Substitutions in a helical minibinder against a bacterial 8-oxo-dGTP diphosphatase

Target, 8-oxo-dGTP diphosphatase: MVAAHHLSSPGHVEVAAGLVFHQGRLLITRRPAGTHLGGLWEFPGGKREPHETFEACLQRELREELGIEVEVGPLWCTVQHEYPEVRVQIHFYLCRWRAGEPRALGCAAWKWVDRRTLRRHRFPAADAQLLEQLVQTRKVWESAG

Starting binder, 63 residues: MNFEDFSYKELNELSDALEALDEKIDASGLSEEEKEAFEKELMAMRPEIMAADQAKEIEEALR

A model of the two together, with the target as the first chain:
């Protein structure tokens, strides 16, 4: 008999985030100053609403936060951020920009970065392996159209 | 250099300053060899900043 048991899991939050590529560049956004972990860079996304797929969630969140339209592709990886009162699980989806000029509607700033400049920016420490994987996977930066 | 005494805010400011310097060097008229040398020096600082940052992220999250 195997039971699914959540070890002290009342603080578990699930989020989808987009690795949005356009012309060999990746979109990053900055958390507003004065918020939790403010000033760090991250990838745009959010929580699902009831009855929403992760794909629909990402399209909605990117429109709301940045005013852009994206095509949502496959799951890239899942990362866990551990904090004293909450565990945040983030599902990173590979996305392609489709339309719109980014605007800072729900973030402090946004930026298109390339493979060389990505790691010039401060991200949460829990993203270190994600950043390494992105930098090492040259093909994901190639703009095949 | 030791960044462990920097506050969370000071680490953000330092990271912004390094990013701005990297951008100025990229846009400069320096040779590619000179740009590469500067980038190597600035990149060498980032692991020390990240190491100091992890403890500060935990402290900031507890606030």

The site on the target is largely made of loops and is rich in positive charge. One loop presents Leu37 and Gly38, followed by Gly39 and Leu40 in a strand. A second stretch runs from Arg116 through Arg120, His121 and Arg122 to Pro124 and Ala125, and the strand residues Arg30 and Lys111 add further charge. All structures and outcomes here come from computational prediction, and none is a laboratory measurement.

The binder meets this surface with two helices. On helix 1, Tyr8 and Asn12 hydrogen-bond to the target backbone around Gly38, while Asp16, Glu19, Asp22, Glu23 and Asp26 pair with the target's basic side chains. On helix 2, Glu39 and Asp53 form further salt bridges, Gln54 and Glu57 lie against target Ala125, and Ala61 and Leu62 reach target Tyr83 and Pro84. Each mutant is made from the running best and compared with it, beginning with the starting binder.

Mutant 1. With Y8W, the modelled interaction gets stronger. Tyr8, on binder helix 1, rests against target Leu37 and hydrogen-bonds to the backbone of Leu37 and Gly38. Tryptophan keeps the Leu37 contact and the Gly38 bond, gives up the bond to Leu37, and extends to target Leu40 and Arg122. Binder Glu57 meanwhile trades Leu40 for Leu37. The larger ring probably helps by covering more of the leucine patch while still offering a hydrogen-bond donor. This mutant becomes the running best.

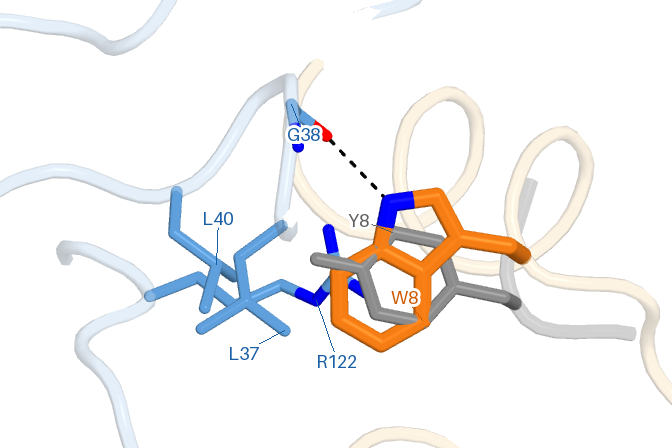
Y8W beside target Leu37, Gly38, Leu40 and Arg122, with the old side chain in gray, the new one in orange and the target's residues in blue. Dashes in these pictures mark polar contacts in a single prediction; some don't hold up in repeat predictions, and the text doesn't count them.

Mutant 2. M50K weakens the modelled interaction. Met50, on helix 2, touches target Ala125, whereas lysine finds no lasting partner, and binder Trp8 also loses its contact with target Arg122. A positive charge in place of a nonpolar side chain may be unwelcome near such a basic surface. Met50 stays.

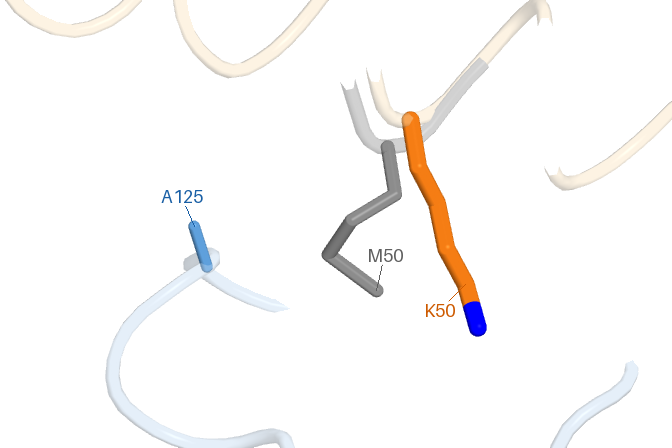
M50K, shown with target Ala125.

Mutant 3. Q54Y makes the modelled interaction much weaker. Gln54 sits a helical turn beyond Met50 and also lies against target Ala125. With tyrosine there, the binder cannot be placed reliably on the target, so there are no new contacts to examine. One possibility is that a rigid ring does not fit where the flexible glutamine does. The substitution is dropped.

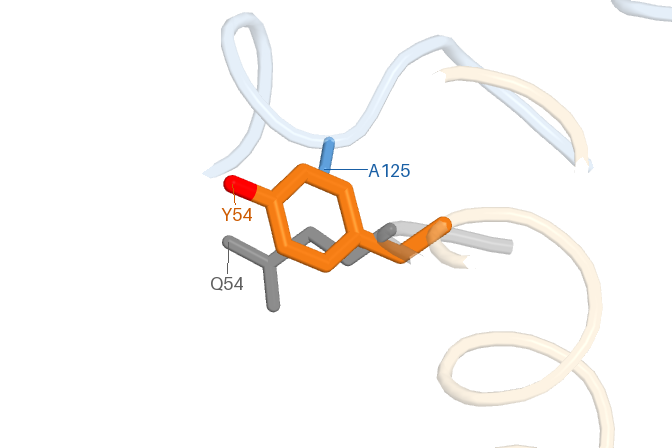
Q54Y, shown with target Ala125.

Mutant 4. The pair D26N/Q54N also gives a much weaker modelled interaction. Asp26, on helix 1, forms salt bridges with target Arg116 and Arg120, and asparagine keeps its shape but removes its charge. At position 54, asparagine shortens the side chain that reaches target Ala125. The predicted arrangement of the complex becomes uncertain, and either substitution, or both, could be responsible. Neither is kept.

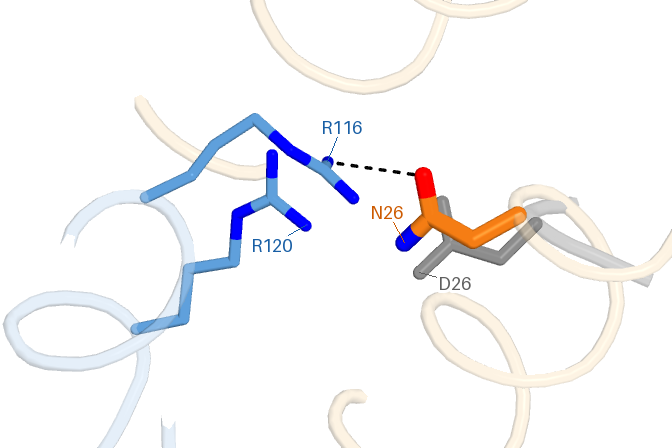
D26N, shown with target Arg116 and Arg120.

Mutant 5. Under S15A/Q54V, the modelled interaction weakens sharply. Ser15, on helix 1, lies against target Arg122, and alanine removes its hydroxyl. Valine puts a short, branched side chain, less suited to a helix, where Gln54 meets target Ala125. No dependable binding position emerges, and the two effects cannot be separated. The running best is still Y8W alone.

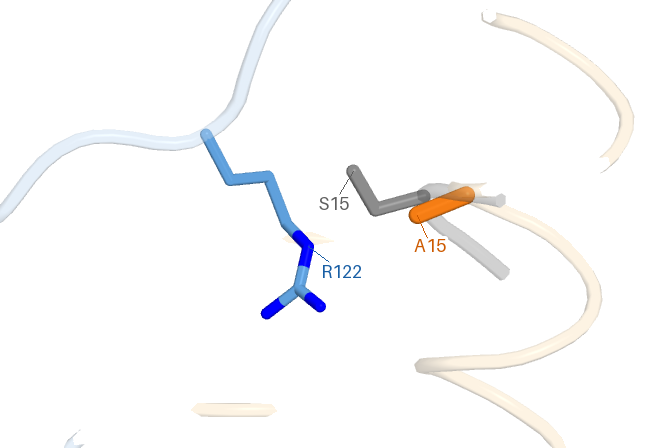
S15A, shown with target Arg122.

Mutant 6. Q54K leaves the modelled interaction about the same. Lysine touches target Ala125 as glutamine does, although binder Met50 loses its own contact with that residue. Glutamine and lysine are both long, flexible and unbranched near the backbone, which may be what this position needs. That would fit the result with tyrosine, and also those with asparagine and valine, though these last two come with other substitutions. With nothing gained, Gln54 stays.

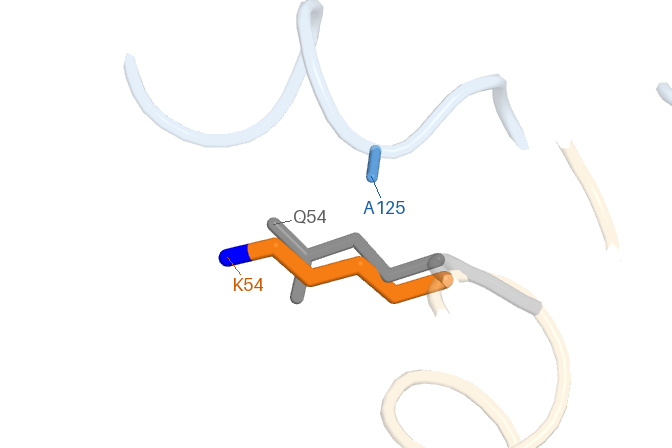
Q54K, shown with target Ala125.

Mutant 7. The modelled interaction gets weaker with E19A. In the running best, Glu19 on helix 1 hydrogen-bonds to target Trp41, forms a salt bridge with Lys111 and lies against His121. Alanine loses all of these and only grazes target Arg120, and binder Met50 again slips off Ala125. A methyl group seems too small to replace what glutamate supplies, whether polar bonds or simple surface contact. Alanine is not kept.

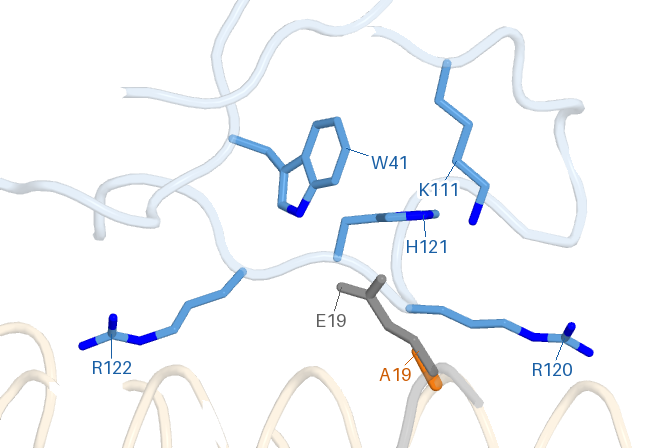
E19A among target Trp41, Lys111, Arg120, His121 and Arg122.

Mutant 8. D26Q on its own weakens the modelled interaction greatly. Glutamine is neutral and longer than aspartate, so it cannot reproduce the salt bridges to target Arg116 and Arg120, and the binder no longer has a well-defined place on the target. Together with mutant 4, this suggests that a carboxylate between these arginines is an anchor, although the added length could also matter. Asp26 is retained.

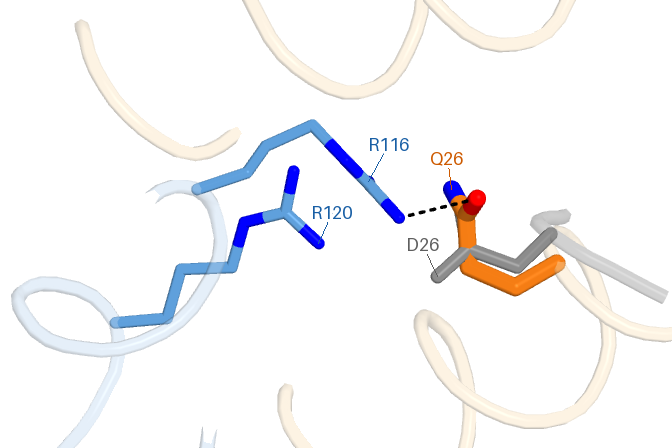
D26Q, shown with target Arg116 and Arg120.

Mutant 9. E57K yields a weaker modelled interaction. Glu57, on helix 2, rests against target Leu37 and Pro124 and hydrogen-bonds to the backbone of Ala125. Lysine merely brushes target Glu82. Elsewhere, binder Glu39 loses its salt bridge to target Arg116, and binder Ala61 leaves target Tyr83. A carboxylate can accept a hydrogen bond from a backbone NH and lysine cannot, which plausibly loosens helix 2. Glu57 stays.

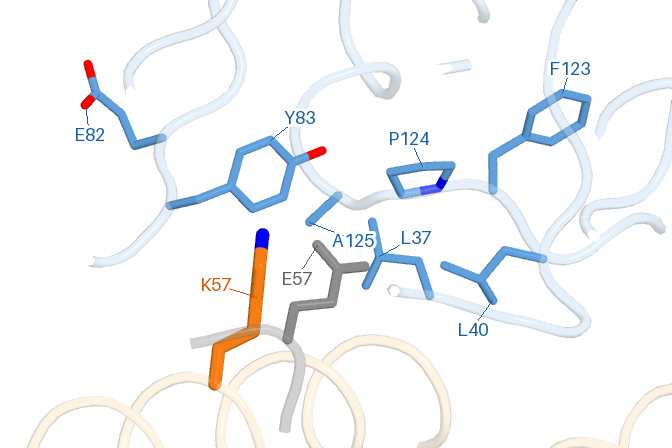
E57K, with target residues including Leu37, Glu82, Pro124 and Ala125.

Mutant 10. With E19Q, the modelled interaction becomes far weaker. Glutamine has nearly the shape of Glu19 but lacks the charge that pairs with target Lys111, and the complex is no longer predicted with confidence. Lost charge cannot be the whole explanation, because alanine is also neutral and costs less. The contacts do not account for the difference. Glutamine is not adopted.

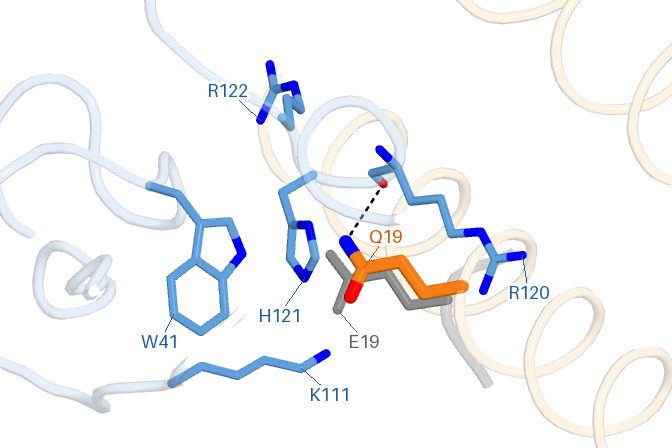
E19Q among target Trp41, Lys111, Arg120, His121 and Arg122.

Mutant 11. E60D makes the modelled interaction weaker. Glu60, near the end of helix 2, only skims target His36 and Leu37, while aspartate sits against His36 and hydrogen-bonds to it. The contacts therefore look better and do not explain the result. Aspartate's lower preference for helices might contribute. Glu60 remains.

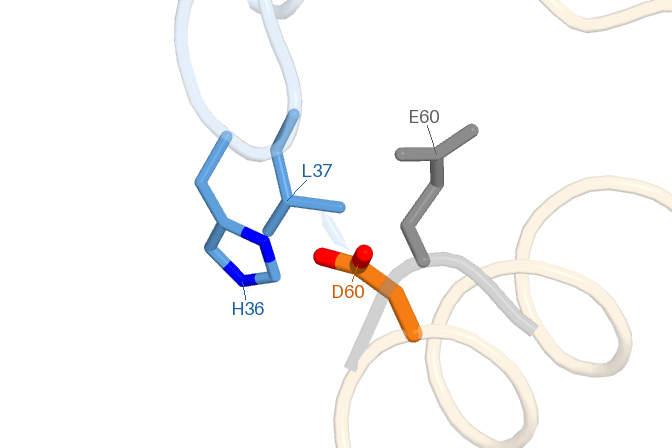
E60D, shown with target His36 and Leu37.

Mutant 12. Combining E19A/L62M weakens the modelled interaction. As in mutant 7, Ala19 gives up target Trp41, Lys111 and His121 for a faint touch on Arg120. At the tip of helix 2, methionine makes only marginal contact with target Pro84, which Leu62 rests against. E19A is already unfavorable alone, so L62M evidently fails to rescue it, but its own effect is unclear. Both are set aside.

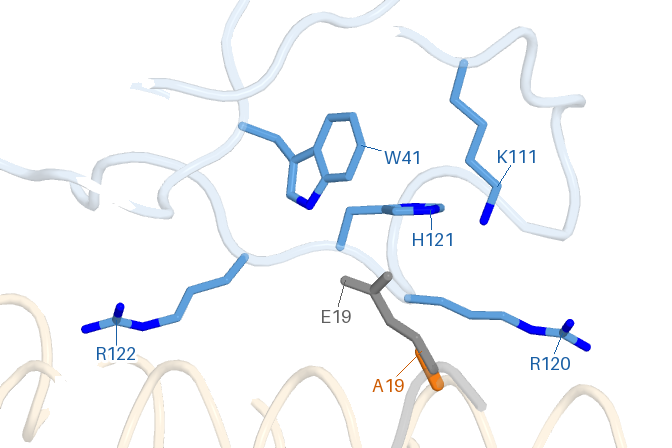
E19A from the E19A/L62M mutant, among target Trp41, Lys111, Arg120, His121 and Arg122.

Mutant 13. After L62I, the modelled interaction is essentially unchanged. Isoleucine loses the contact between Leu62 and target Pro84 and makes no stable replacement. Since this has no apparent cost, the tip of helix 2 probably contributes little. The running best keeps Leu62.

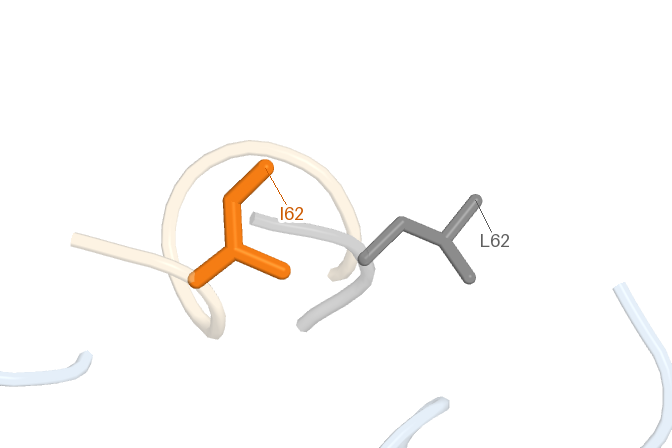
L62I, with the old binder laid onto the new pose and no target residue close enough to be drawn.

Mutant 14. D22W brings no real change in the modelled interaction. Asp22, on helix 1, lies against target Arg120 and forms a salt bridge with it, and tryptophan keeps the contact without the charge. Binder Glu39 loses its salt bridge to Arg116, while binder Arg46 and Met50 lose touch with Arg120 and Ala125, respectively. An aromatic ring against arginine can be favorable and may offset these losses. Asp22 stays, though its charge appears more replaceable than that of Asp26.

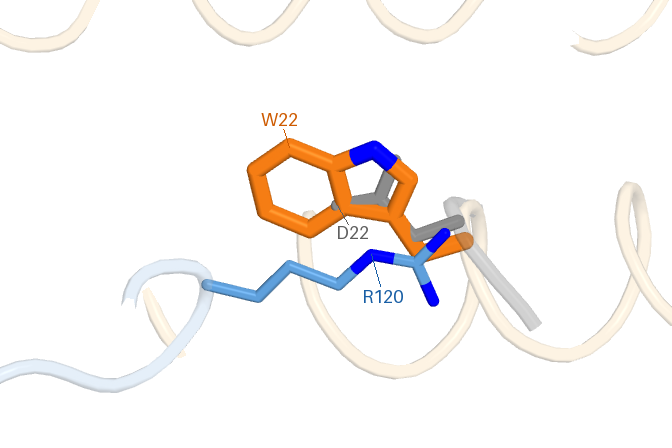
D22W, shown with target Arg120.

Mutant 15. E19I strengthens the modelled interaction. Isoleucine gives up the polar bonds of Glu19 to target Trp41 and Lys111, keeps the contact with His121 and settles against Arg120. Binder Met50 loses its contact with Ala125, which again seems dispensable. Position 19 thus does not require a charge. A plausible reading is that it rewards nonpolar bulk against His121 and the hydrocarbon part of Arg120: alanine is too small, and glutamine offers neither that nonpolar surface nor glutamate's salt bridge. The running best is now Y8W/E19I.

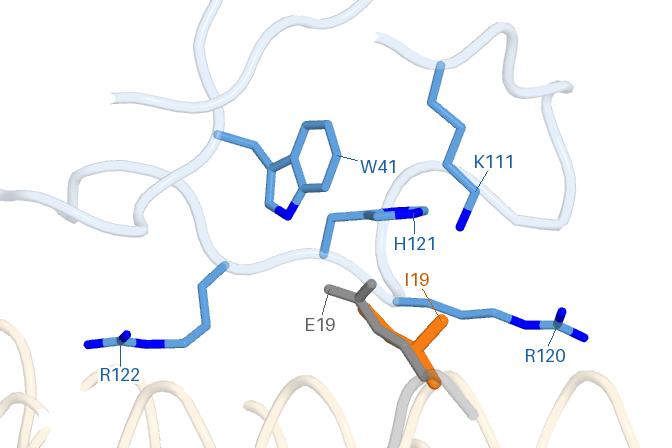
E19I among target Trp41, Lys111, Arg120, His121 and Arg122.

Mutant 16. The modelled interaction is much weaker with D22K/I49T. Lysine places a positive charge where Asp22 pairs with target Arg120. On helix 2, threonine replaces Ile49, which lies against target Arg122, with something smaller and more polar. The prediction does not settle on a trustworthy complex. Repulsion at position 22 would be consistent with the tolerance of neutral tryptophan there, but lost packing at position 49 could matter as much. Neither substitution is carried forward.

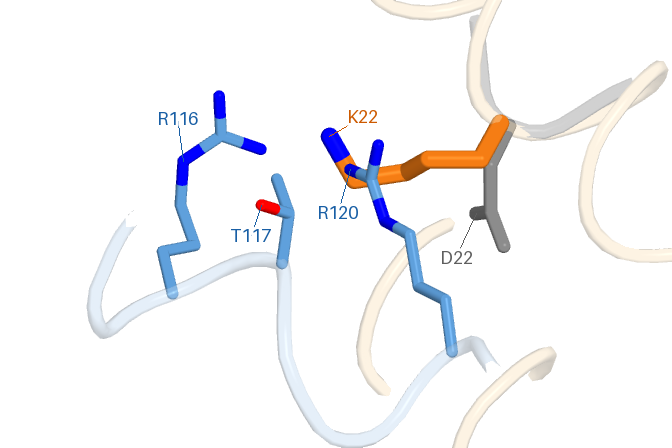
D22K, with the mutant laid onto the earlier design's pose, beside target Arg116, Thr117 and Arg120.

Mutant 17. S15G/M43L gives a stronger modelled interaction. Gly15 only grazes target Arg122, which Ser15 lies against, and Leu43 on helix 2 does not maintain the contact of Met43 with target Arg119. The new contacts appear elsewhere. The backbone of binder Leu11 hydrogen-bonds to Arg122, and binder Arg46 moves its hydrogen bond from the backbone of Arg120 to that of Arg119, resting against that residue. Binder Trp8 loses its bond to Gly38. Removing the serine side chain may let Arg122 approach helix 1, and leucine may make room for Arg46, but neither substitution is tested alone. Both join the running best.

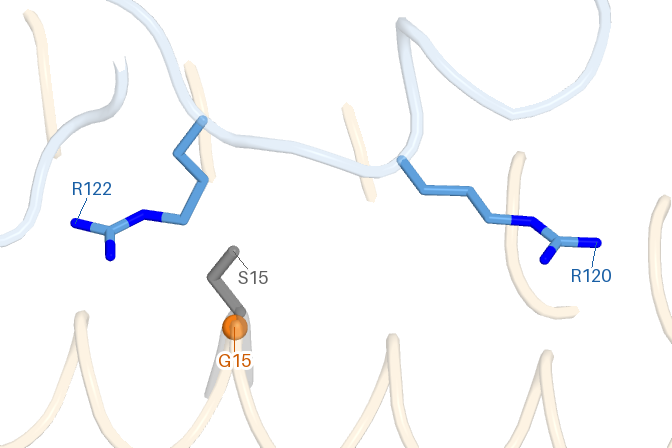
S15G, shown with target Arg120 and Arg122.

The best design overall is mutant 17, which carries Y8W/S15G/E19I/M43L. Its modelled interaction is much stronger than that of the starting binder, and its interface is predicted with confidence.

Final binder: MNFEDFSWKELNELGDALIALDEKIDASGLSEEEKEAFEKELLAMRPEIMAADQAKEIEEALR

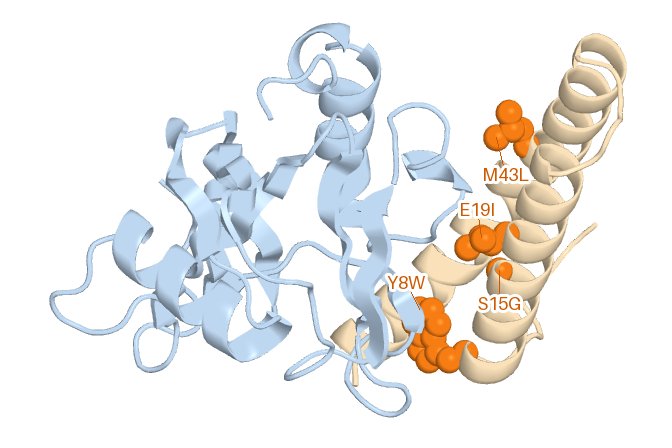
The whole final complex, with the target in pale blue, the binder in pale orange and the side chains that differ from the start as orange spheres.

Against this target, the predictions favor an acidic binder face with well-placed nonpolar side chains. On helix 1, they favor a large aromatic at position 8, over target Leu37 and Leu40, and a bulky aliphatic residue at 19, against Arg120 and His121. Asp26, between target Arg116 and Arg120, is the charge with the clearest support. Asp16 and Glu23 pair with target Arg30 and Lys111, and Asn12 bonds to Gly38 and Arg122, though none of these is tested by substitution. Position 22 accepts either aspartate or tryptophan against Arg120.

On helix 2, the predictions favor glutamate at 57, bonded to the backbone of target Ala125, and a long, flexible side chain at 54. Binder Ile49 and Asp53 help surround target Arg122, and Arg46 holds the backbone of Arg119 despite their like charges. Gly15 and Leu43 are favored as a pair, while position 62 seems to matter little.

The predictions disfavor glutamine at 26, alanine or glutamine at 19, tyrosine at 54, aspartate at 60, and lysine at 50 or 57. Lysine at 22 with threonine at 49 is also disfavored, as are the combinations that put asparagine or valine at 54. An added hydrogen bond does not guarantee a stronger modelled interaction here, and a salt bridge can sometimes be traded for a closer nonpolar fit.